# Varying a minibinder against a DUF218 domain-containing protein

Target sequence: MSDIPPSRRLIVVFGAAVRPDGNPSPTLARRIAFAAAAAARYTEAELFCSGAKGDHGPSEASVMAGLLSETVDPSRIHLDEKSVDTLQSVIAATRFARAGRYAQCMICTDGYHQPRIRMLFAMLGMPATAIHVPHGGSRRYQIKMRTREAAAIPYDLVAGVGAILRRRRH

Starting binder sequence: SELDGMNALEKFVYLIRAYLYGMVEVVVNSSDDFDDEEKKELIKEFKEIVDKEFDKFYDFLDKDDGDFFDKLEYYLENN

Here is the predicted structure of the unmutated complex.
């Protein structure tokens, strides 16, 4: 596999709940803010916003894109409105990055979320770097979220191995 | 032993969950931020979080008839 110099970079942004009134949840609002700051710092990078429609309102991806387009040129923003969980979002992002020949993926999300996402990217053959963002919430909240992430990893490992094996069959 | 009736995936799920329970106890009990009553409450709460996240596994295991990769492929193709 040849090394290609970096020429295109992709900022990957993960959705979170949209409220019944169509406004972002606090978590989604924070992730939109992280993504806006990242887009301003990496002016040549494009954004990939991932998250499906929940029970209410528009898809998480479209809420992110709509609010991001207030400060980010819409031509830089790409949507995945189908992925309903983290694994699906990472699969969609890696497929998109390969199709567009992006040389680098940069993960823009909460710090507690980074280990599981970067693990999934590496397993799918698309190693990614973290965009570091401020920690939020209490010590209790951080332990809670990291516990939830650690508990989600075992299923994602099995599912990730399944995805690797499927690729090798073809 | 209790594991003798389990396939490899069932053993993986059982052991990882037990490991995570232990880690929750270590992390909470070693913290200077909580008193003894808070520690008991937090350990209970965080173990419940582990159980909830493992519901995906338990649902999968209850429905798995040996076609794990076929079911995973279907899931991925419809998203």
């Amino acid at each position: 596999m040849s090394d290609i110099p970096p020429s295109r970079r992709l900022i990957v942004v993960f959705g979170a709940a949209v409220r019944p009134d169509g406004n972002p949840s606090p978590t989604l609002a924070r992730r939109i803010a992280f993504a806006a700051a990242a887009a301003a710092r990496y002016t040549e990078a494009e954004l990939f916003c991932s998250g499906a429609k929940g029970d209410h309102g528009p898809s998480e991806a479209s809420v992110m894109a709509g609010l991001l387009s207030e400060t980010v040129d819409p031509s830089r923003i790409h949507l995945d409105e189908k992925s309903v969980d983290t694994l699906q979002s990472v699969i969609a992002a890696t497929r998109f990055a390969r199709a567009g020949r992006y040389a680098q993926c940069m993960i823009c999300t909460d710090g507690y979320h980074q280990p599981r996402i970067r693990m999934l990217f590496a397993m799918l053959g698309m190693p990614a770097t973290a965009i570091h963002v401020p920690h939020g919430g209490s010590r209790r909240y951080q332990i809670k979220m990291r516990t939830r992430e650690a508990a989600a990893i075992p299923y994602d490992l099995v599912a990730g191995v399944g995805a690797i094996l499927r690729r090798r069959r073809h | 032993s209790e594991l003798d009736g389990m396939n490899a995936l069932e053993k993986f799920v059982y052991l990882i969950r037990a490991y995570l329970y232990g880690m929750v106890e270590v992390v909470v009990n070693s913290s200077d931020d909580f008193d003894d009553e808070e520690k008991k409450e937090l350990i209970k709460e965080f173990k419940e979080i582990v159980d909830k996240e493992f519901d995906k596994f338990y649902d999968f295991l209850d429905k798995d008839d040996g076609d794990f990769f076929d079911k995973l492929e279907y899931y991925l193709e419809n998203n």

The target was a DUF218 domain-containing protein from Pseudomonadota, or possibly one domain of it. The site was a helical stretch where the positive Arg139, Arg140, Lys144 and Arg148 lay alongside a largely hydrophobic surface formed by Ile143, Ala151, Pro154, Tyr155 and Val158. The 79-residue binder met it mainly through its second helix, with help from the first helix and the connecting loop.

All structures and binding effects here were computed, and none is an experimental finding. Each mutant was built on and compared with the reference, meaning the best design up to that point.

## K52E

Variant K52E showed essentially no change in predicted affinity. On the binder's second helix, Lys52 had no lasting contact with the target, whereas glutamate formed a salt bridge with target Arg148. Elsewhere, binder Phe60 met target Tyr155, and binder Ile16 eased away from target Pro154. The new charge pair brought no clear net benefit, so the starting design remained the reference.

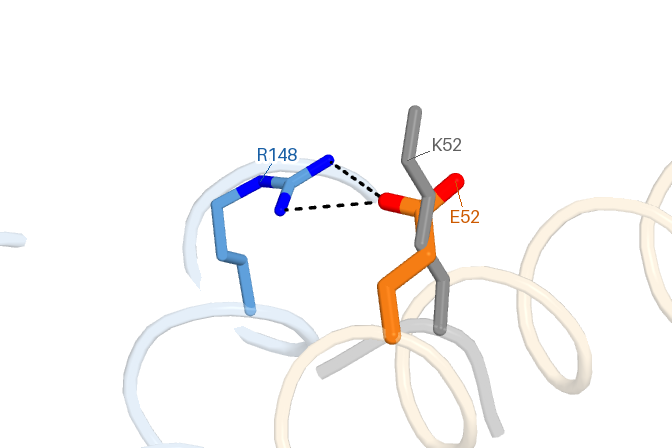
K52E near target Arg148, with the old side chain in gray, the new one in orange and the target residue in blue. Dashes in these pictures mark polar contacts in a single prediction; a bond that most other predictions lack is treated as absent in the text.

## F54L+D65Y

With F54L+D65Y in the binder, the complex was predicted to be more stable, and this mutant became the reference. Both positions lay on the second helix. Leu54 only grazed target Ala151, where phenylalanine had packed, while Tyr65 gave a previously unengaged position a ring to rest against target Val158.

The binder also shifted. Its Phe60 settled against target Tyr155, Val158 and Ala159, while its Ile16, Val50 and Phe68 lost packing. Better coverage around Val158 may have helped, but neither mutation could be credited alone.

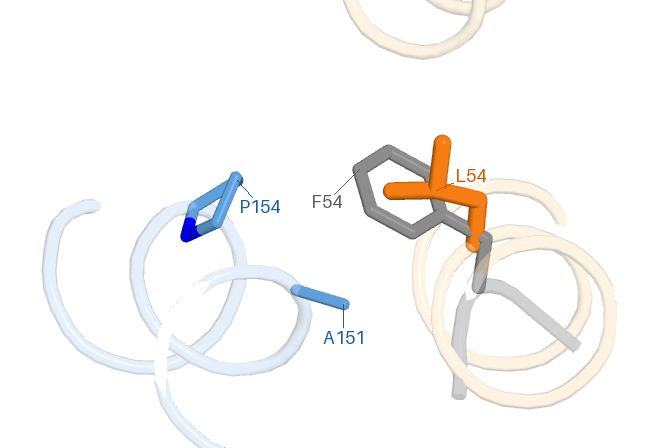
F54L beside target Ala151 and Pro154.

## K52E on top of F54L+D65Y

Under K52E, predicted binding was better this time, and the mutation was carried forward. Glu52 again replaced an unengaged lysine and paired with target Arg148. The shifted pose may have made that bridge more useful, although the contacts did not explain the difference.

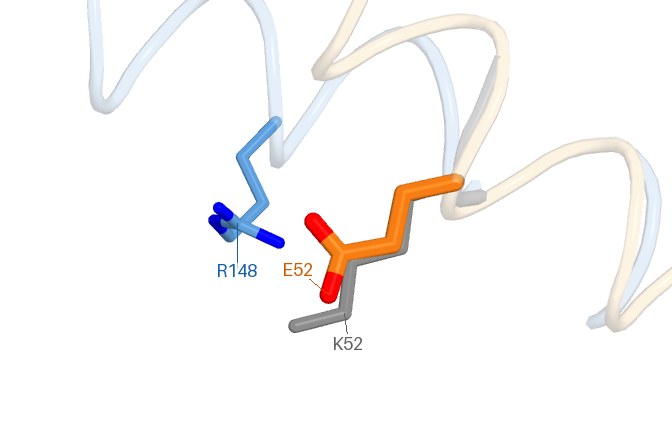
K52E and target Arg148.

## F46E

Introducing F46E greatly decreased predicted affinity. Phe46, on the binder's second helix, had rested against target Ile143 and Lys144. Glutamate kept those contacts and added packing and a hydrogen bond with target Thr147, while binder Val27 parted from Ile143. The cost of stripping water from a charged group probably outweighed the new bond.

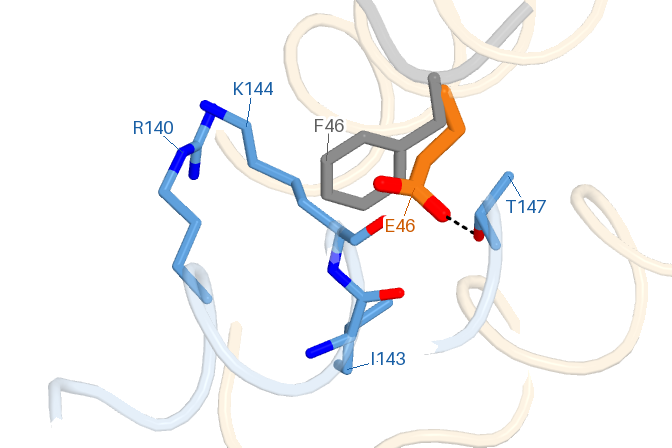
F46E among target Arg140, Ile143, Lys144 and Thr147.

## E52V+F57M

Variant E52V+F57M showed a large loss in predicted affinity, and the binder could not be placed reliably. In the reference, binder Glu52 had paired with target Arg148, and Phe57, farther along the same helix, had covered target Pro154, Tyr155 and Val158. A charge and an aromatic ring disappeared together, so their effects could not be separated.

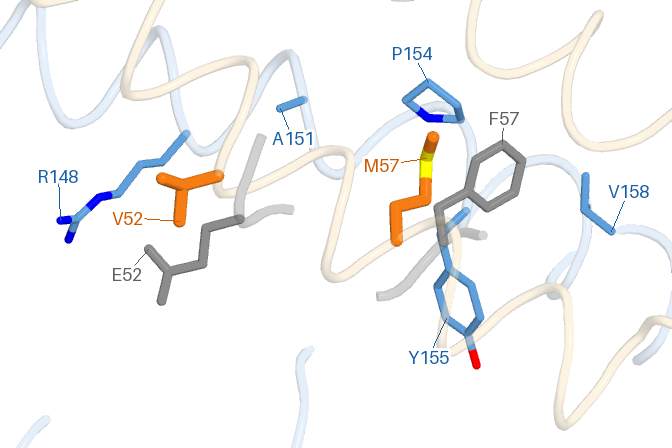
E52V+F57M with target Arg148, Ala151, Pro154, Tyr155 and Val158.

## Y65M

Once the binder acquired Y65M, the modelled complex was less stable. Tyrosine had leaned on target Val158, but methionine found no steady partner. A broad, rigid ring seemed to hold this contact better than a flexible hydrophobic chain.

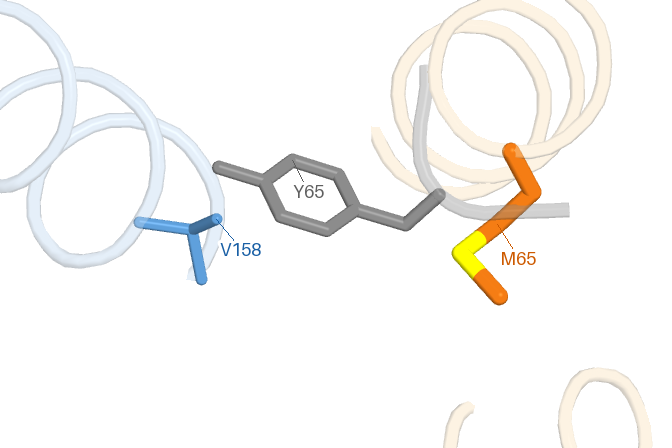
Y65M near target Val158.

## F57V

Under F57V, predicted binding was far worse. No dependable pose emerged to show where the new residue sat. Valine is hydrophobic, but it was probably too short to span target Pro154, Tyr155 and Val158 as the ring had.

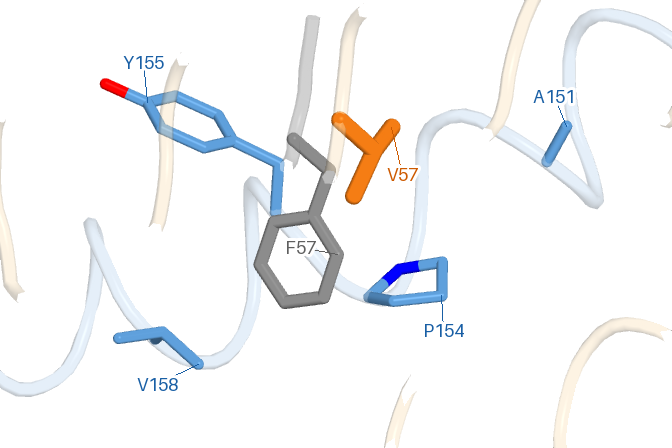
F57V with target Ala151, Pro154, Tyr155 and Val158.

## F46L

Introducing F46L increased predicted affinity, making this mutant the reference. Leucine kept the contacts with target Ile143 and Lys144 and added Thr147. Nearby, binder Ile49 also reached Thr147 and binder Glu45 gained a salt bridge to Lys144, though binder Val27 left Ile143. Glutamate at position 46 had touched the same target residues as leucine, suggesting that nonpolar character mattered as well as fit.

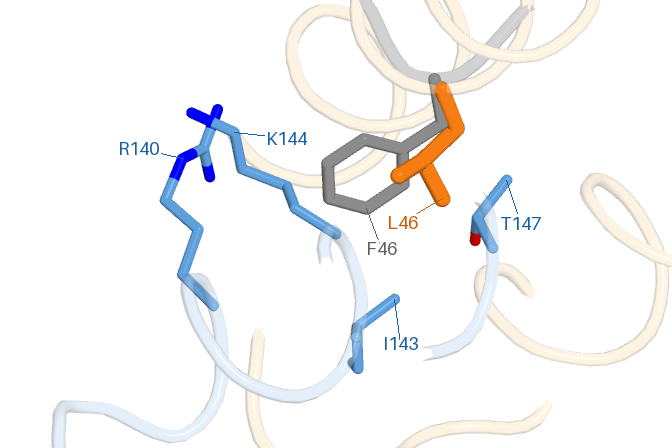
F46L among target Arg140, Ile143, Lys144 and Thr147.

## E38L+I49L

Variant E38L+I49L showed a loss in predicted affinity. Position 38, early in the binder's second helix, only brushed target Arg140 with either side chain. Ile49 had nestled against target Lys144, Thr147 and Arg148, whereas leucine merely skimmed Lys144 and Arg148. Its different branching may have loosened the fit, though neither mutation was tried alone.

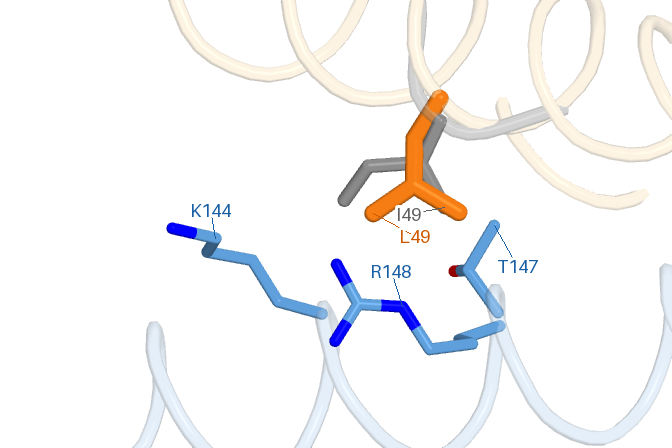
I49L beside target Lys144, Thr147 and Arg148.

## F57I

With F57I in the binder, the complex was expected to be far less stable. Isoleucine kept target Tyr155 and picked up Ala152, but gave up Pro154 and Val158. Binder Phe60 also lost target Val158 and Ala159, and binder Ile49 lost target Thr147. New packing by the binder's Phe12, Glu45 and Leu61 apparently could not make up for the missing ring.

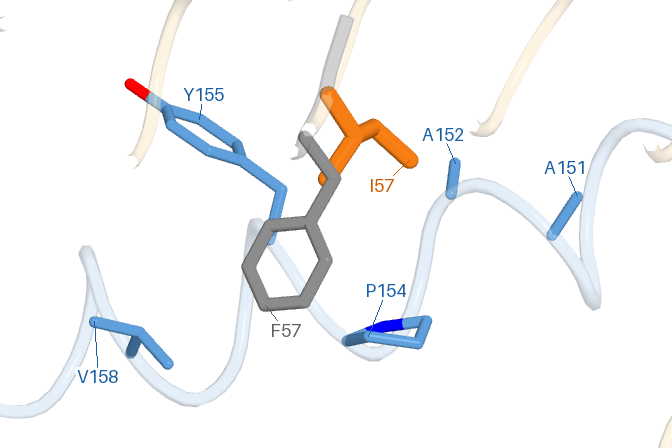
F57I with target Ala151, Ala152, Pro154, Tyr155 and Val158.

## E45K

Under E45K, computed binding was much worse. Glu45, on the binder's second helix, had formed salt bridges with target Arg140 and Lys144, while lysine held no lasting contact. Reversing the charge likely turned attraction into repulsion.

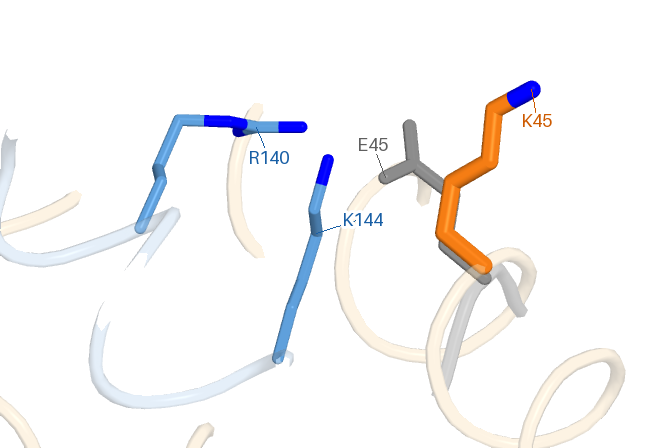
E45K near target Arg140 and Lys144.

## I16W

Introducing I16W decreased predicted affinity. On the binder's first helix, Ile16 had only grazed target Pro154. Tryptophan packed against it and hydrogen-bonded to the backbone of target Ala150, and the binder's Phe12, Leu20 and Phe69 gained packing too. These added contacts did not explain the loss.

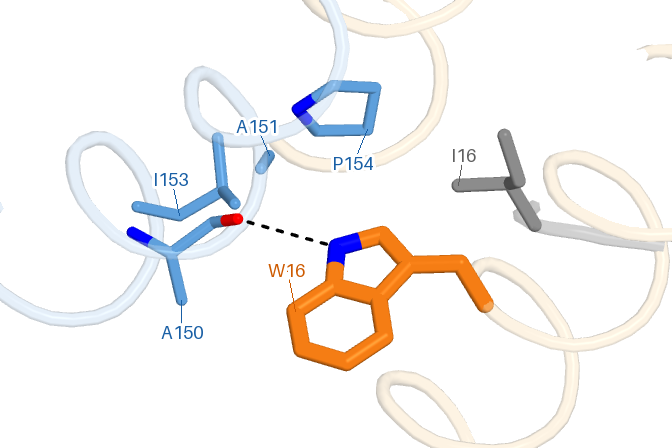
I16W with target Ala150, Ala151, Ile153 and Pro154.

## V24I+F34L

Variant V24I+F34L came out with lower predicted affinity. Position 24, on the binder's first helix, stayed in marginal contact with target Thr147. In the loop, Phe34 had rested on target Ile143, and leucine failed to keep that contact. Shorter reach was a plausible cause, although V24I could have contributed.

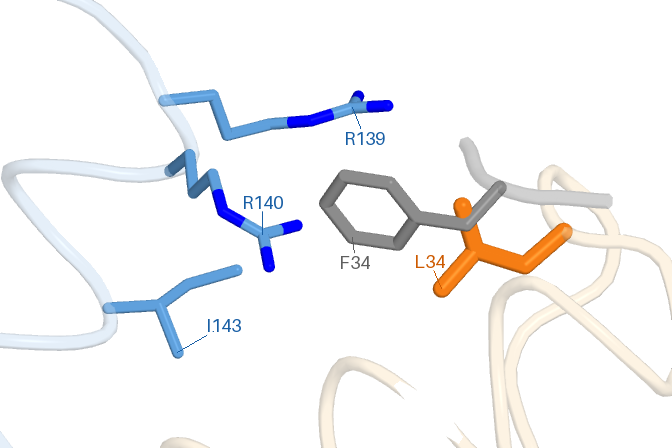
F34L near target Arg139, Arg140 and Ile143.

## E41W+V50H

Once the binder acquired E41W+V50H, the complex was predicted to be much less stable, and its arrangement became uncertain. Both second-helix positions had touched the target only lightly, Glu41 at target Arg140 and Val50 at target Thr147 and Ala151. Removing a negative charge near arginine, or crowding in a polar histidine, might have been responsible.

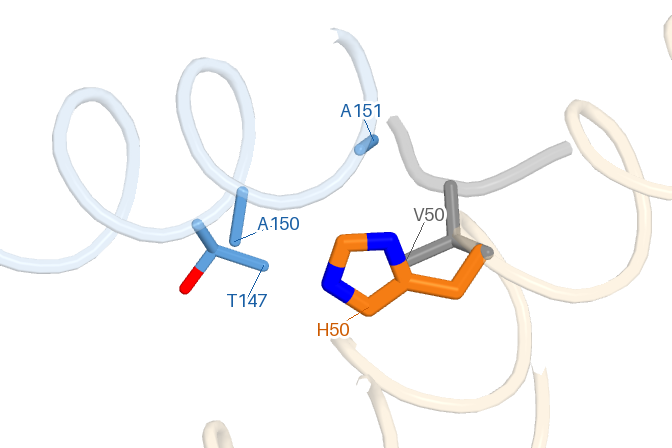
V50H with target Thr147, Ala150 and Ala151.

## E45Y

Under E45Y, predicted binding was far worse, with no trustworthy placement of the binder. Neutral tyrosine could not reproduce glutamate's salt bridges to target Arg140 and Lys144. Together with E45K, this suggested that the negative charge itself mattered.

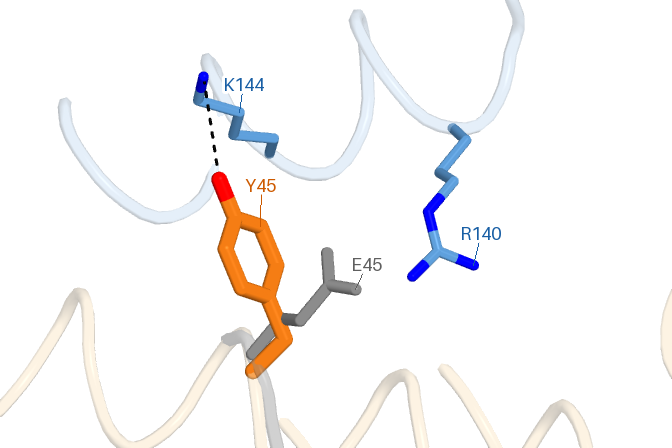
E45Y with target Arg140 and Lys144.

## F34W+F57Y

Introducing F34W+F57Y lowered predicted affinity. In the binder's loop, Trp34 lay against target Arg139 instead of Ile143. Binder Tyr57 kept target Tyr155 but traded Pro154 and Val158 for Ala151 and Ala152. The binder's Leu20, Glu45 and Leu61 gained packing, while its Ile49 and Phe60 lost some and Glu52 lost its salt bridge. Either larger side chain may have disturbed the fit.

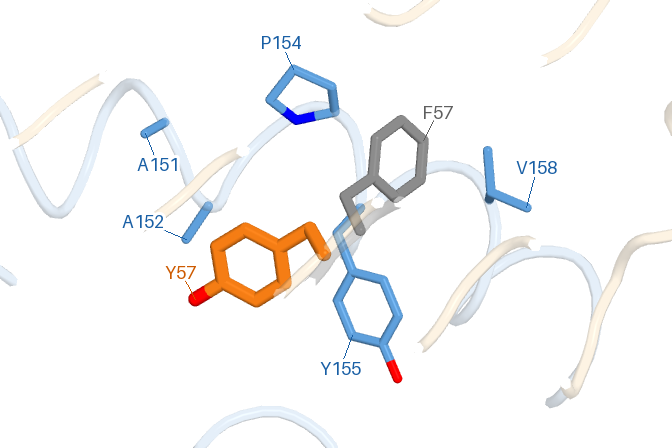
F57Y with target Ala151, Ala152, Pro154, Tyr155 and Val158.

## F46L+K52E+F54L+D65Y and what the target wants

The best design carried F46L+K52E+F54L+D65Y. It had a confidently modelled interface and was predicted to bind far better than the start.

Final binder sequence: SELDGMNALEKFVYLIRAYLYGMVEVVVNSSDDFDDEEKKELIKELKEIVDEELDKFYDFLDKDYGDFFDKLEYYLENN

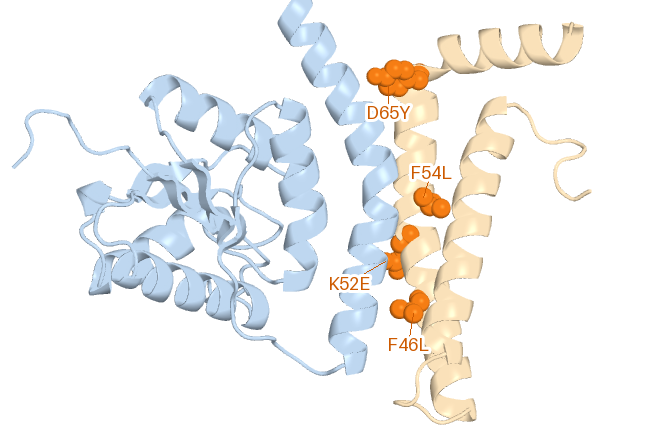
The whole final complex, with the target in pale blue, the binder in pale orange and the mutated side chains as orange spheres.

The predictions favored acidic side chains facing the target's positive ones, particularly binder Glu45 against Arg140 and Lys144 and, once F54L+D65Y was present, binder Glu52 against Arg148. Binder Asp33 and Glu53 also paired with target Arg139 and Arg148, respectively, but were never varied.

Around target Ile143 and Thr147, they favored nonpolar residues of a particular shape: leucine at binder position 46 and, judging from paired mutations only, phenylalanine at 34 and isoleucine at 49. The target surface from Pro154 to Ala159 was best served by the binder's aromatic Phe57 and Tyr65, accompanied by the unvaried Phe60.

The models argued against glutamate at binder position 46, losing the acid at 45, small branched residues at 57, methionine at 65 and tryptophan at 16. Extra contacts alone did not guarantee better predicted binding.